# Substitutions in a nanobody modelled against toluene monooxygenase

The target was toluene monooxygenase from Actinomycetota.

Target sequence: MALMPVQGQVLGDFVINLVPIDSEDSMDVVAEKIAYHSVNRRVAKQDKPLRVRHHGHVLPRDATAESAGVGALDYLEAFYSDGAP

Starting nanobody, numbered sequentially along the chain: QVQLVESGGGLVQAGGSLRLSCAASGLTSSRVLMAWFRRAPGKEREFVAAILNLSGITYYADSVKGRFTISRDHAKNTVSLQMNSLRPEDTAVYYCAALEIDGLYWISFAKRDLYWGQGTRVTVSA

The two are predicted to dock like this:
Amino acid sequence: MALMPVQGQVLGDFVINLVPIDSEDSMDVVAEKIAYHSVNRRVAKQDKPLRVRHHGHVLPRDATAESAGVGALDYLEAFYSDGAP
Amino acid sequence: QVQLVESGGGLVQAGGSLRLSCAASGLTSSRVLMAWFRRAPGKEREFVAAILNLSGITYYADSVKGRFTISRDHAKNTVSLQMNSLRPEDTAVYYCAALEIDGLYWISFAKRDLYWGQGTRVTVSA
Repeated sequence: MALMPVQGQVLGDFVINLVPIDSEDSMDVVAEKIAYHSVNRRVAKQDKPLRVRHHGHVLPRDATAESAGVGALDYLEAFYSDGAP
Repeated sequence: QVQLVESGGGLVQAGGSLRLSCAASGLTSSRVLMAWFRRAPGKEREFVAAILNLSGITYYADSVKGRFTISRDHAKNTVSLQMNSLRPEDTAVYYCAALEIDGLYWISFAKRDLYWGQGTRVTVSA
């Protein structure tokens, strides 16, 4: 398991968290990890998929942190998307 | 104001050990993550290890887990990376980095940039 920390924030939250992720985590898993301390606290849960934005680009849900070029301590924004599951 | 200075790099044979140190100055918060990254010739910078200064929680890249140990020395305001069982693939310039983390008052929408050291070269010969 290759844990690496990232700076994670849910859109609508005012807190940026230090979030440990695995380099082989999919973006769906990464989004869930970013959401863990924000959703149902400072941000309301929505019945929509969470997506991840990195360097201004929305990443494919099944991309891994490694394949998408996500580096340790990079900033990642998780946001609820109106896209299909 | 924040300055990070690495030391301890050098030439070592495969299977050998080196200990890198990072001296930090200008850090005013106990809520800091200290990290090591490396950049091999022709490759992008990659994460090696990190330690949360206050809690001591550590993170390691898979490629170094079990061989490298990150530690801190509060008395010297330094962070060290003990590198054992070195391989030629560990050859790189090793950089110390720091990320200041908002503590109990995480009222910021701005991401934090890392502070970087100048790097120290590690060469592992076959």

All structures and outcomes were computed from predictions of the binding interface, and none was measured.

1. The first substitution was K to M at position 111, in the binder's CDR3. Taken alone, it was predicted to bind less tightly than the starting design, which remained the current lead. K111 had rested against target Y75, whereas the variant could not be placed with confidence. Methionine keeps a long, flexible chain but lacks the charge, so the amino group may have mattered near this aromatic ring.

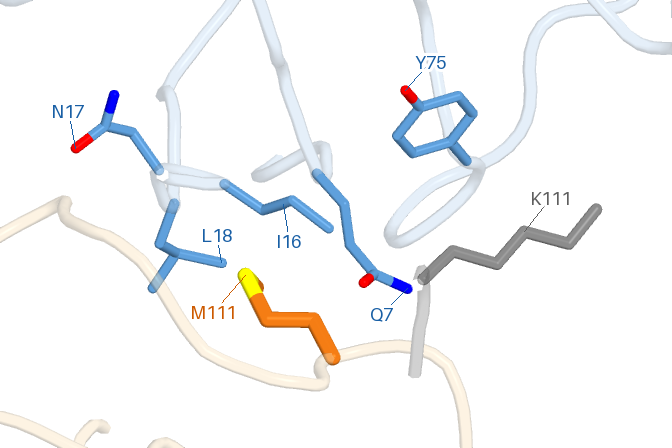
K to M at position 111, overlaid on the earlier pose, with the old side chain gray, the new one orange and target Q7, I16, N17, L18 and Y75 blue. Throughout, dashed lines are the polar contacts of just the one model drawn; the text counts only contacts that most of the models share.

2. R to D at position 112, in CDR3, weakened predicted binding and was dropped. R112 had formed a backbone hydrogen bond with target Q7, and no reliable pose emerged with aspartate. Since aspartate has the same backbone groups, the loss of side-chain length or the reversal of charge was the likelier cause.

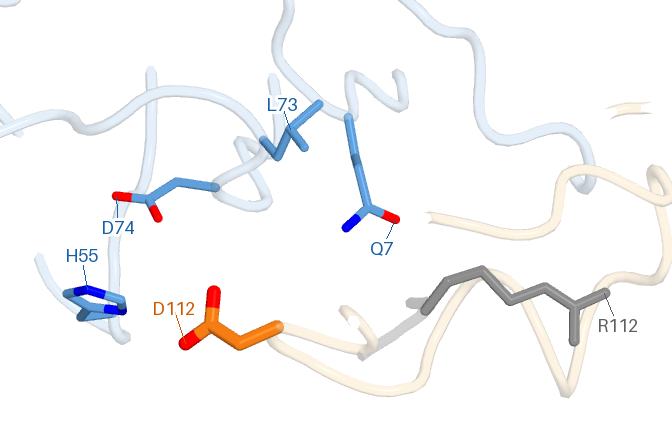
R to D at position 112, overlaid on the earlier pose, with target Q7, H55, L73 and D74.

3. Y to I at position 59, in CDR2, was expected to weaken the complex, and the current lead was kept. Y59 had lain against target P5, while the variant's placement was uncertain. Aromatic rings often stack well on proline, and a branched aliphatic side chain may have been a poor substitute for that flat surface.

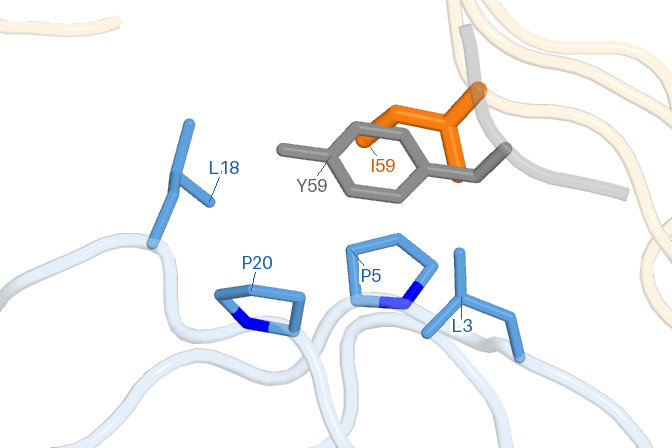
Y to I at position 59, with target L3, P5, L18 and P20.

4. With L to D at position 114, in CDR3, modelled binding got worse, so leucine stayed. L114 had contacted target L73, as had binder L33, F37 and L99. The variant gave no dependable pose, plausibly because a carboxylate is costly to bury in such a hydrophobic cluster.

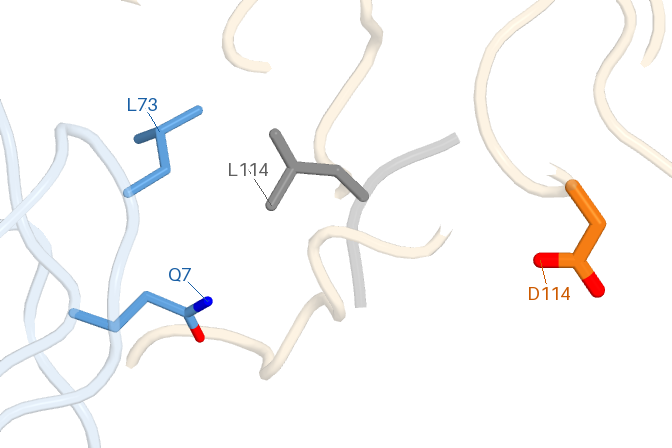
L to D at position 114, overlaid on the earlier pose, with target Q7 and L73.

5. This step combined A to M at position 35, in CDR1, with F to L at position 109, in CDR3. The variant was predicted to bind less avidly than the current lead and was set aside. A35 had only grazed target L73, and F109 had leaned on target F14; the new contacts could not be assigned. Either crowding by methionine or loss of the aromatic pairing could have been responsible.

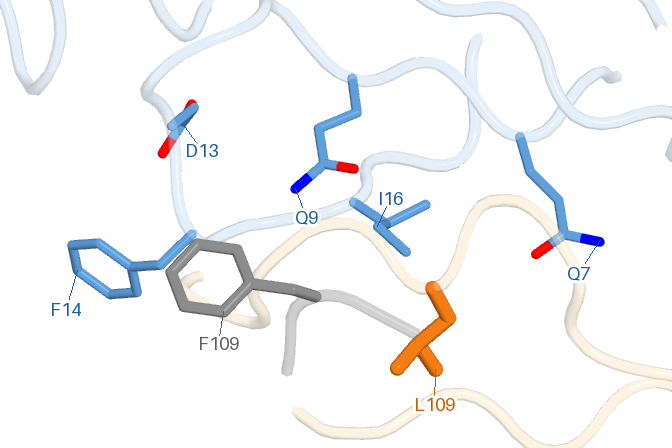
F to L at position 109, overlaid on the earlier pose, with target Q7, Q9, D13, F14 and I16.

6. L to F at position 99 was paired with R to N at position 112, both in CDR3. Taken together, they gave looser predicted binding than the current lead, and neither was kept. L99 had touched target Q7 and L73, and R112 had made its backbone hydrogen bond to the same glutamine. The variant lacked a trustworthy pose. A bulkier ring or a shorter, neutral side chain might each have disturbed this region.

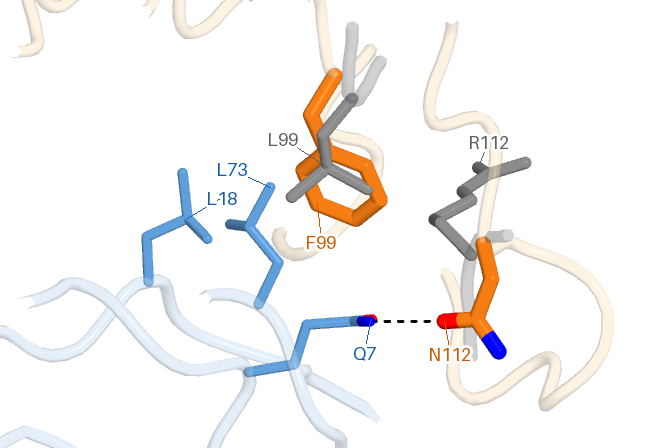
L to F at position 99 and R to N at position 112, with target Q7, L18 and L73.

7. W to R at position 106, in CDR3, improved predicted binding, and the variant became the current lead. W106 had covered target V15 and N17; arginine kept only V15 and lay near the like charge of target R42. Elsewhere, binder I107 gained contact with target L18, while binder F109 lost target F14. The arginine's own contacts did not explain the gain, which may have come from the loop settling differently.

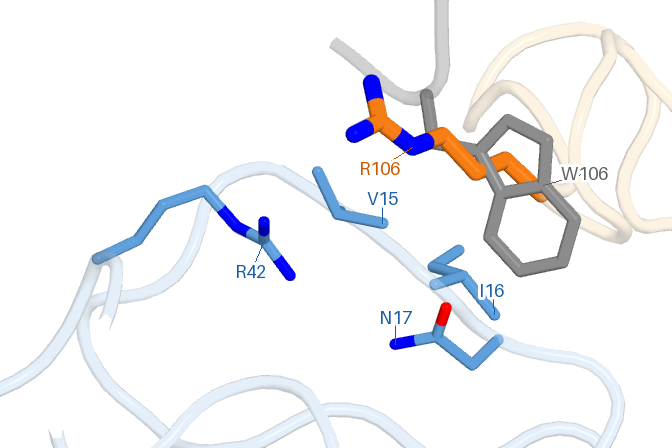
W to R at position 106, with the earlier binder overlaid on the new pose beside target V15, I16, N17 and R42.

8. L to V at position 99 and L to F at position 114, both in CDR3, were expected to weaken the complex greatly and were discarded. In the current lead, L99 met target Q7 and L114 met target L73, but the variant had no well-defined placement. Both replacements were hydrophobic, which suggested that size and shape mattered at one or both sites.

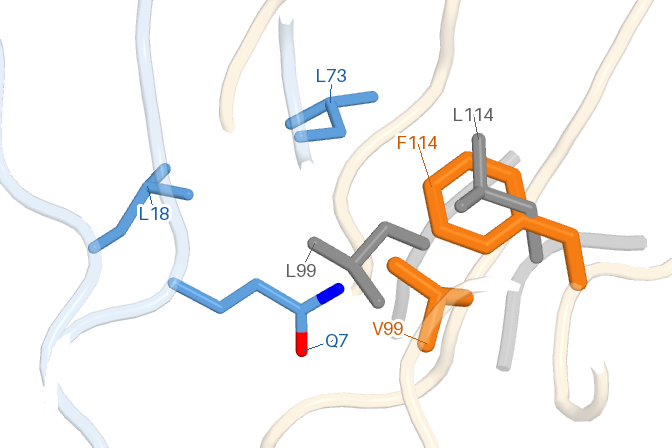
L to V at position 99 and L to F at position 114, with target Q7, L18 and L73.

9. When I to D at position 101 accompanied R to L at position 106, both in CDR3, computed binding got far worse, and the current lead stood. I101 had brushed target L18, and R106 had lain on target V15 near R42. No credible pose remained. Any relief of charge repulsion was apparently outweighed, perhaps by bringing an acid near a nonpolar surface, although neither substitution was tested alone.

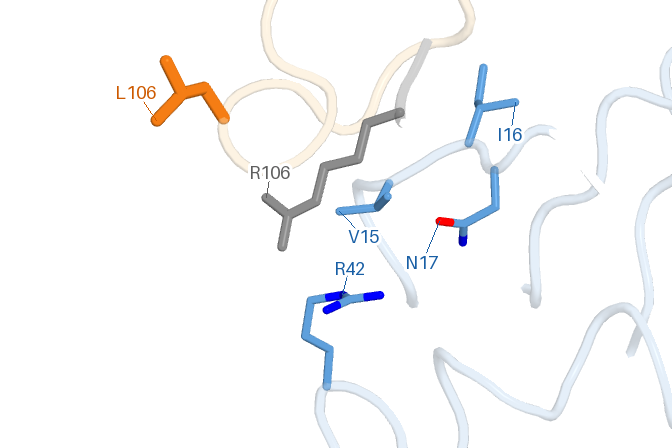
R to L at position 106, overlaid on the earlier pose, with target V15, I16, N17 and R42.

10. The variant with F to P at position 109, in CDR3, was predicted to bind far more avidly and became the current lead. F109 had made only glancing contact with target I16, whereas proline sat against it. Binder R112 also gained contact with target Y75, and binder R106 lost target V15. Proline is compact and restricts the backbone, so it may have held the loop in a shape suited to this surface.

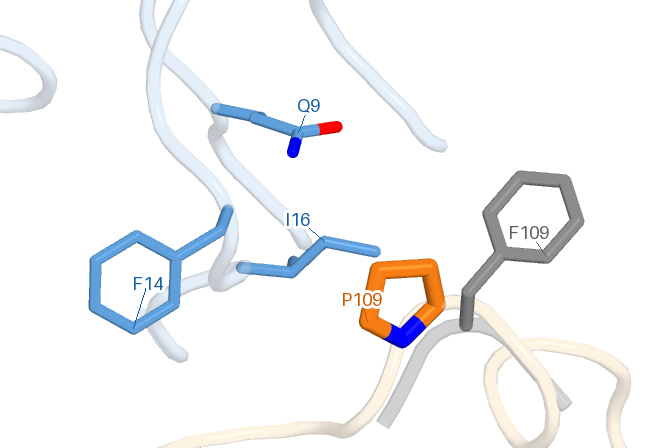
F to P at position 109, with target Q9, F14 and I16.

11. R to D at position 31, in CDR1, came with L to I at position 52, in CDR2. As a pair, they gave tighter predicted binding than the current lead, and both were carried forward. Position 31 had no consistent target contact before or after, and I52 met target L18 as leucine had. Binder I107 exchanged contact with target Q7 for N17. Altered overall charge or a subtly better fit could have helped, but the credit could not be divided.

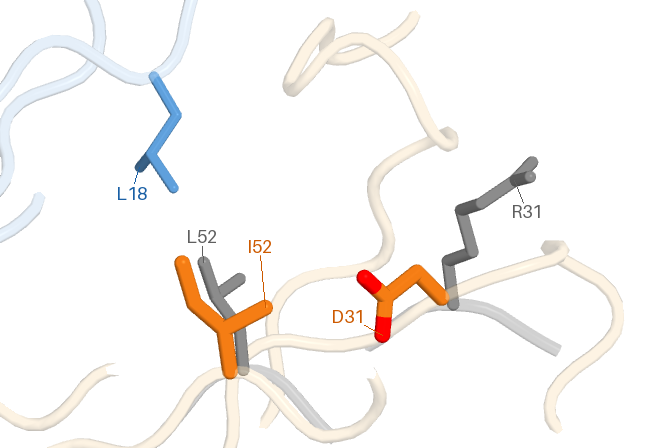
R to D at position 31 and L to I at position 52, with target L18.

12. P to I at position 109, in CDR3, weakened modelled binding, so proline was retained. Isoleucine kept the contact with target I16 and added F14, while binder I107 shifted from target N17 back to Q7. That wider contact brought a poorer result supported the inference that proline contributed through loop shape.

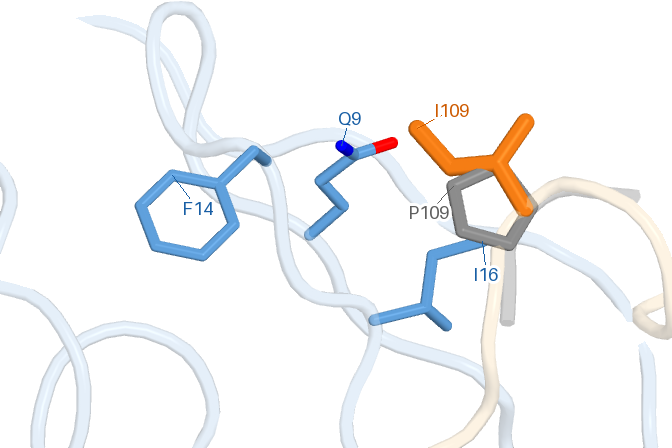
P to I at position 109, with target Q9, F14 and I16.

13. R to H at position 112, in CDR3, was expected to weaken the complex severely and was rejected. R112 had combined its backbone hydrogen bond to target Q7 with contacts to I16 and Y75. The variant adopted a different pose, in which histidine lay against target P20. Arginine's reach and positive charge, which suit a neighboring aromatic ring, probably helped to fix the binder's orientation.

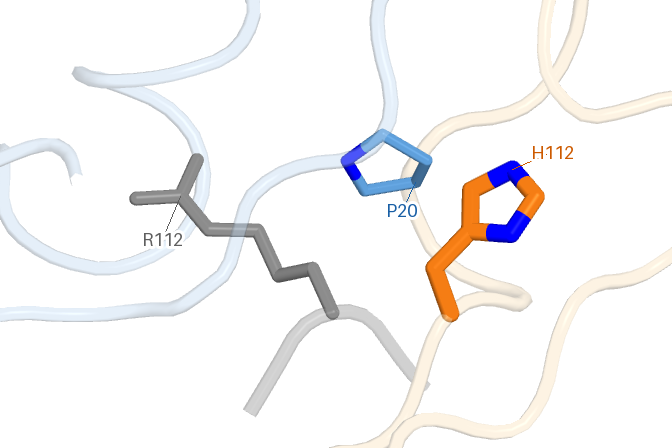
R to H at position 112, with the earlier binder overlaid on the new pose beside target P20.

14. With Y to W at position 105, in CDR3, predicted binding stayed about where it was, and the current lead was unchanged. Both residues formed a backbone-to-backbone hydrogen bond with target L18. Tryptophan added packing against target L18 and P20, and binder I107 regained target Q7, without evident benefit. This position appeared to act mainly through its backbone.

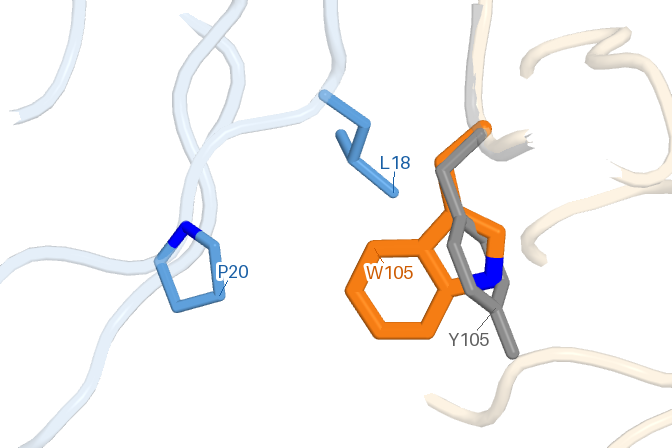
Y to W at position 105, with target L18 and P20.

15. The variant with I to S at position 107, in CDR3, was predicted to bind far less avidly than the current lead and was dropped. I107 had formed a backbone-to-backbone hydrogen bond with target I16 and nestled against I16, N17 and L18. Serine scarcely reached target I16, and binder Y105 lost its hydrogen bond to target L18, although binder I101 gained contact there. The hydrophobic side chain seemed necessary to hold the loop along this target strand.

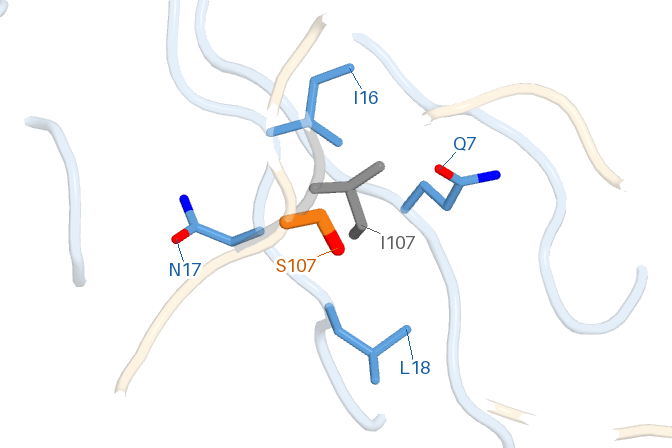
I to S at position 107, with target Q7, I16, N17 and L18.

16. Taken alone, L to W at position 33, in CDR1, gave much looser predicted binding than the current lead and was not adopted. L33 had fitted among target P5, L18 and L73, whereas the variant could not be positioned reliably. The indole was probably too large for this hydrophobic space.

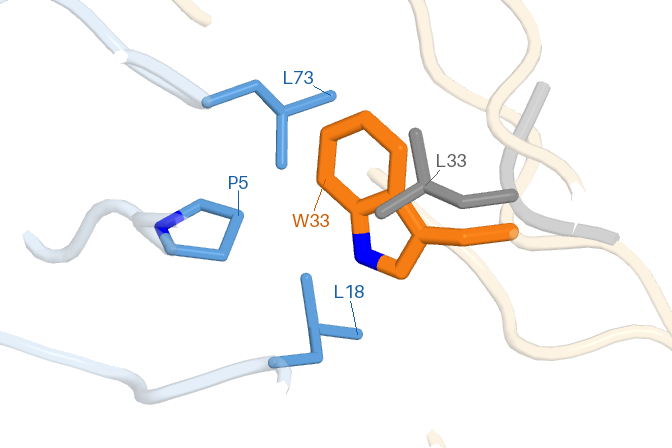
L to W at position 33, with target P5, L18 and L73.

17. Y to L at position 59, in CDR2, weakened computed binding, and tyrosine stayed. Both side chains contacted target L3, M4 and P5, so the contacts alone did not explain the difference. Together with the isoleucine of step 3, the result suggested a preference for tyrosine's ring or hydroxyl over an aliphatic side chain.

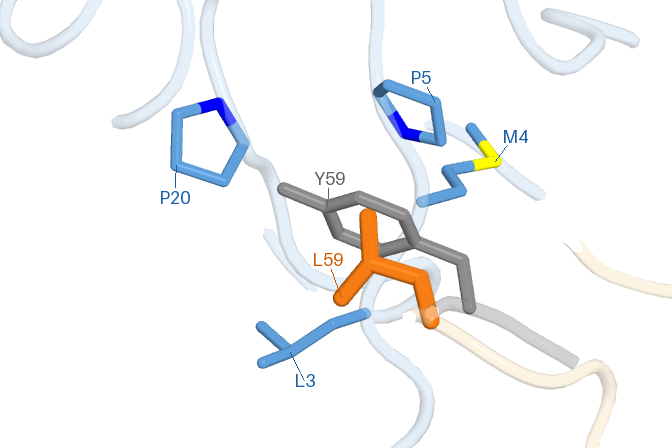
Y to L at position 59, with target L3, M4, P5 and P20.

18. L to I at position 33, in CDR1, was expected to leave the complex about as stable as before and was not carried forward. Isoleucine kept the contacts with target P5 and L73 but lost L18. Set beside step 16, this implied that the site tolerated different branching more readily than added bulk.

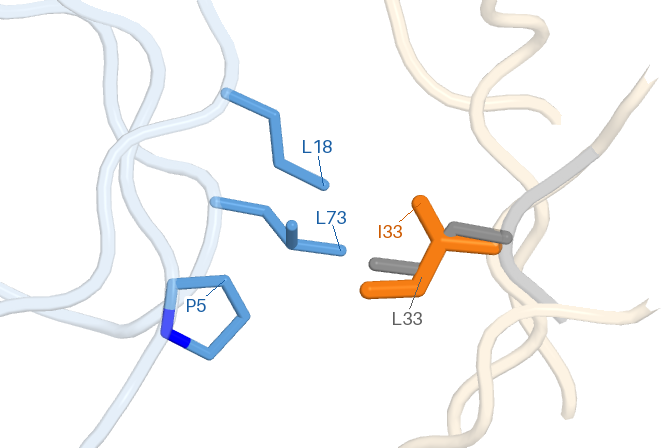
L to I at position 33, with target P5, L18 and L73.

19. With I to E at position 107, in CDR3, modelled binding got far worse, and the current lead was kept. Isoleucine's backbone bond to target I16 and its packing from I16 to L18 gave way to a marginal contact with target F14. The pose shifted, binder Y59 lost target L3 and M4, and binder Y105 lost its hydrogen bond to target L18. As with serine, a polar replacement appeared unable to anchor the loop.

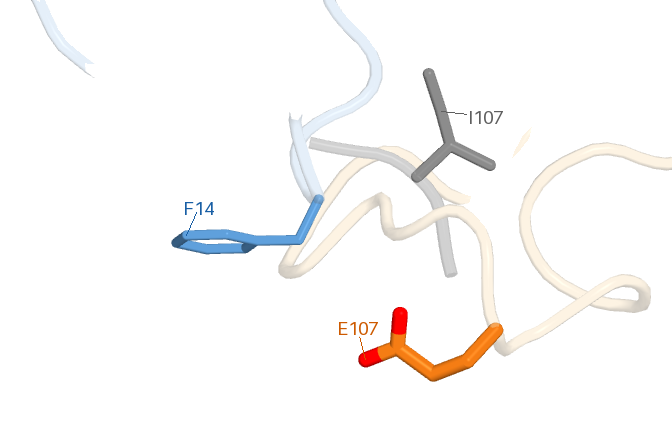
I to E at position 107, with the earlier binder overlaid on the new pose beside target F14.

The highest-ranked design of the series carried R to D at position 31, L to I at position 52, W to R at position 106 and F to P at position 109. Its predicted binding was far better than that of the starting design, and its interface was modelled with confidence.

Final sequence: QVQLVESGGGLVQAGGSLRLSCAASGLTSSDVLMAWFRRAPGKEREFVAAIINLSGITYYADSVKGRFTISRDHAKNTVSLQMNSLRPEDTAVYYCAALEIDGLYRISPAKRDLYWGQGTRVTVSA

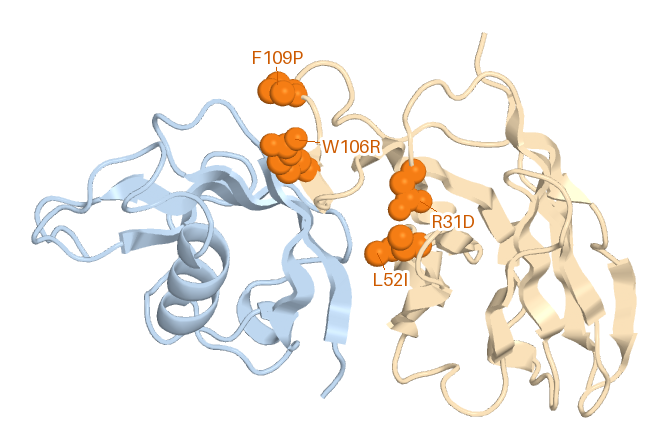
The whole final complex, with the target pale blue, the binder pale orange and the side chains that differ from the start as orange spheres.

Overall, the predictions favored a binder whose CDR3 lay along the target strand from I16 to L18, with backbone hydrogen bonds from binder Y105 to target L18 and from binder I107 to target I16. This arrangement was best served by hydrophobic isoleucine at position 107, proline at 109, and arginine at 112 to engage target Q7, I16 and Y75. Position 105 accepted tyrosine or tryptophan. Arginine was preferred to tryptophan at 106 and touched target V15 in the final model, although the reason for that preference was unclear.

Around target P5, L18 and L73, the predictions favored medium-sized aliphatic side chains on the binder: leucine or isoleucine at 33, leucine at 114, and isoleucine at 52, which was tested only together with D31. Tyrosine was preferred at 59, against target L3 to P5. Binder L99 met target Q7, and framework residues F37, F47 and D62, which were never varied, completed the interface at target L73, A72 and M1, respectively.

The changes to avoid, according to the predictions, were serine or glutamate at binder position 107, an acid at 114, a bulky ring at 33, aliphatic replacements at 59, shorter side chains at 112 and methionine in place of K111. Additional contacts alone did not ensure better predicted binding, which appeared to depend more on side chains that fitted the available space and preserved the backbone pairing.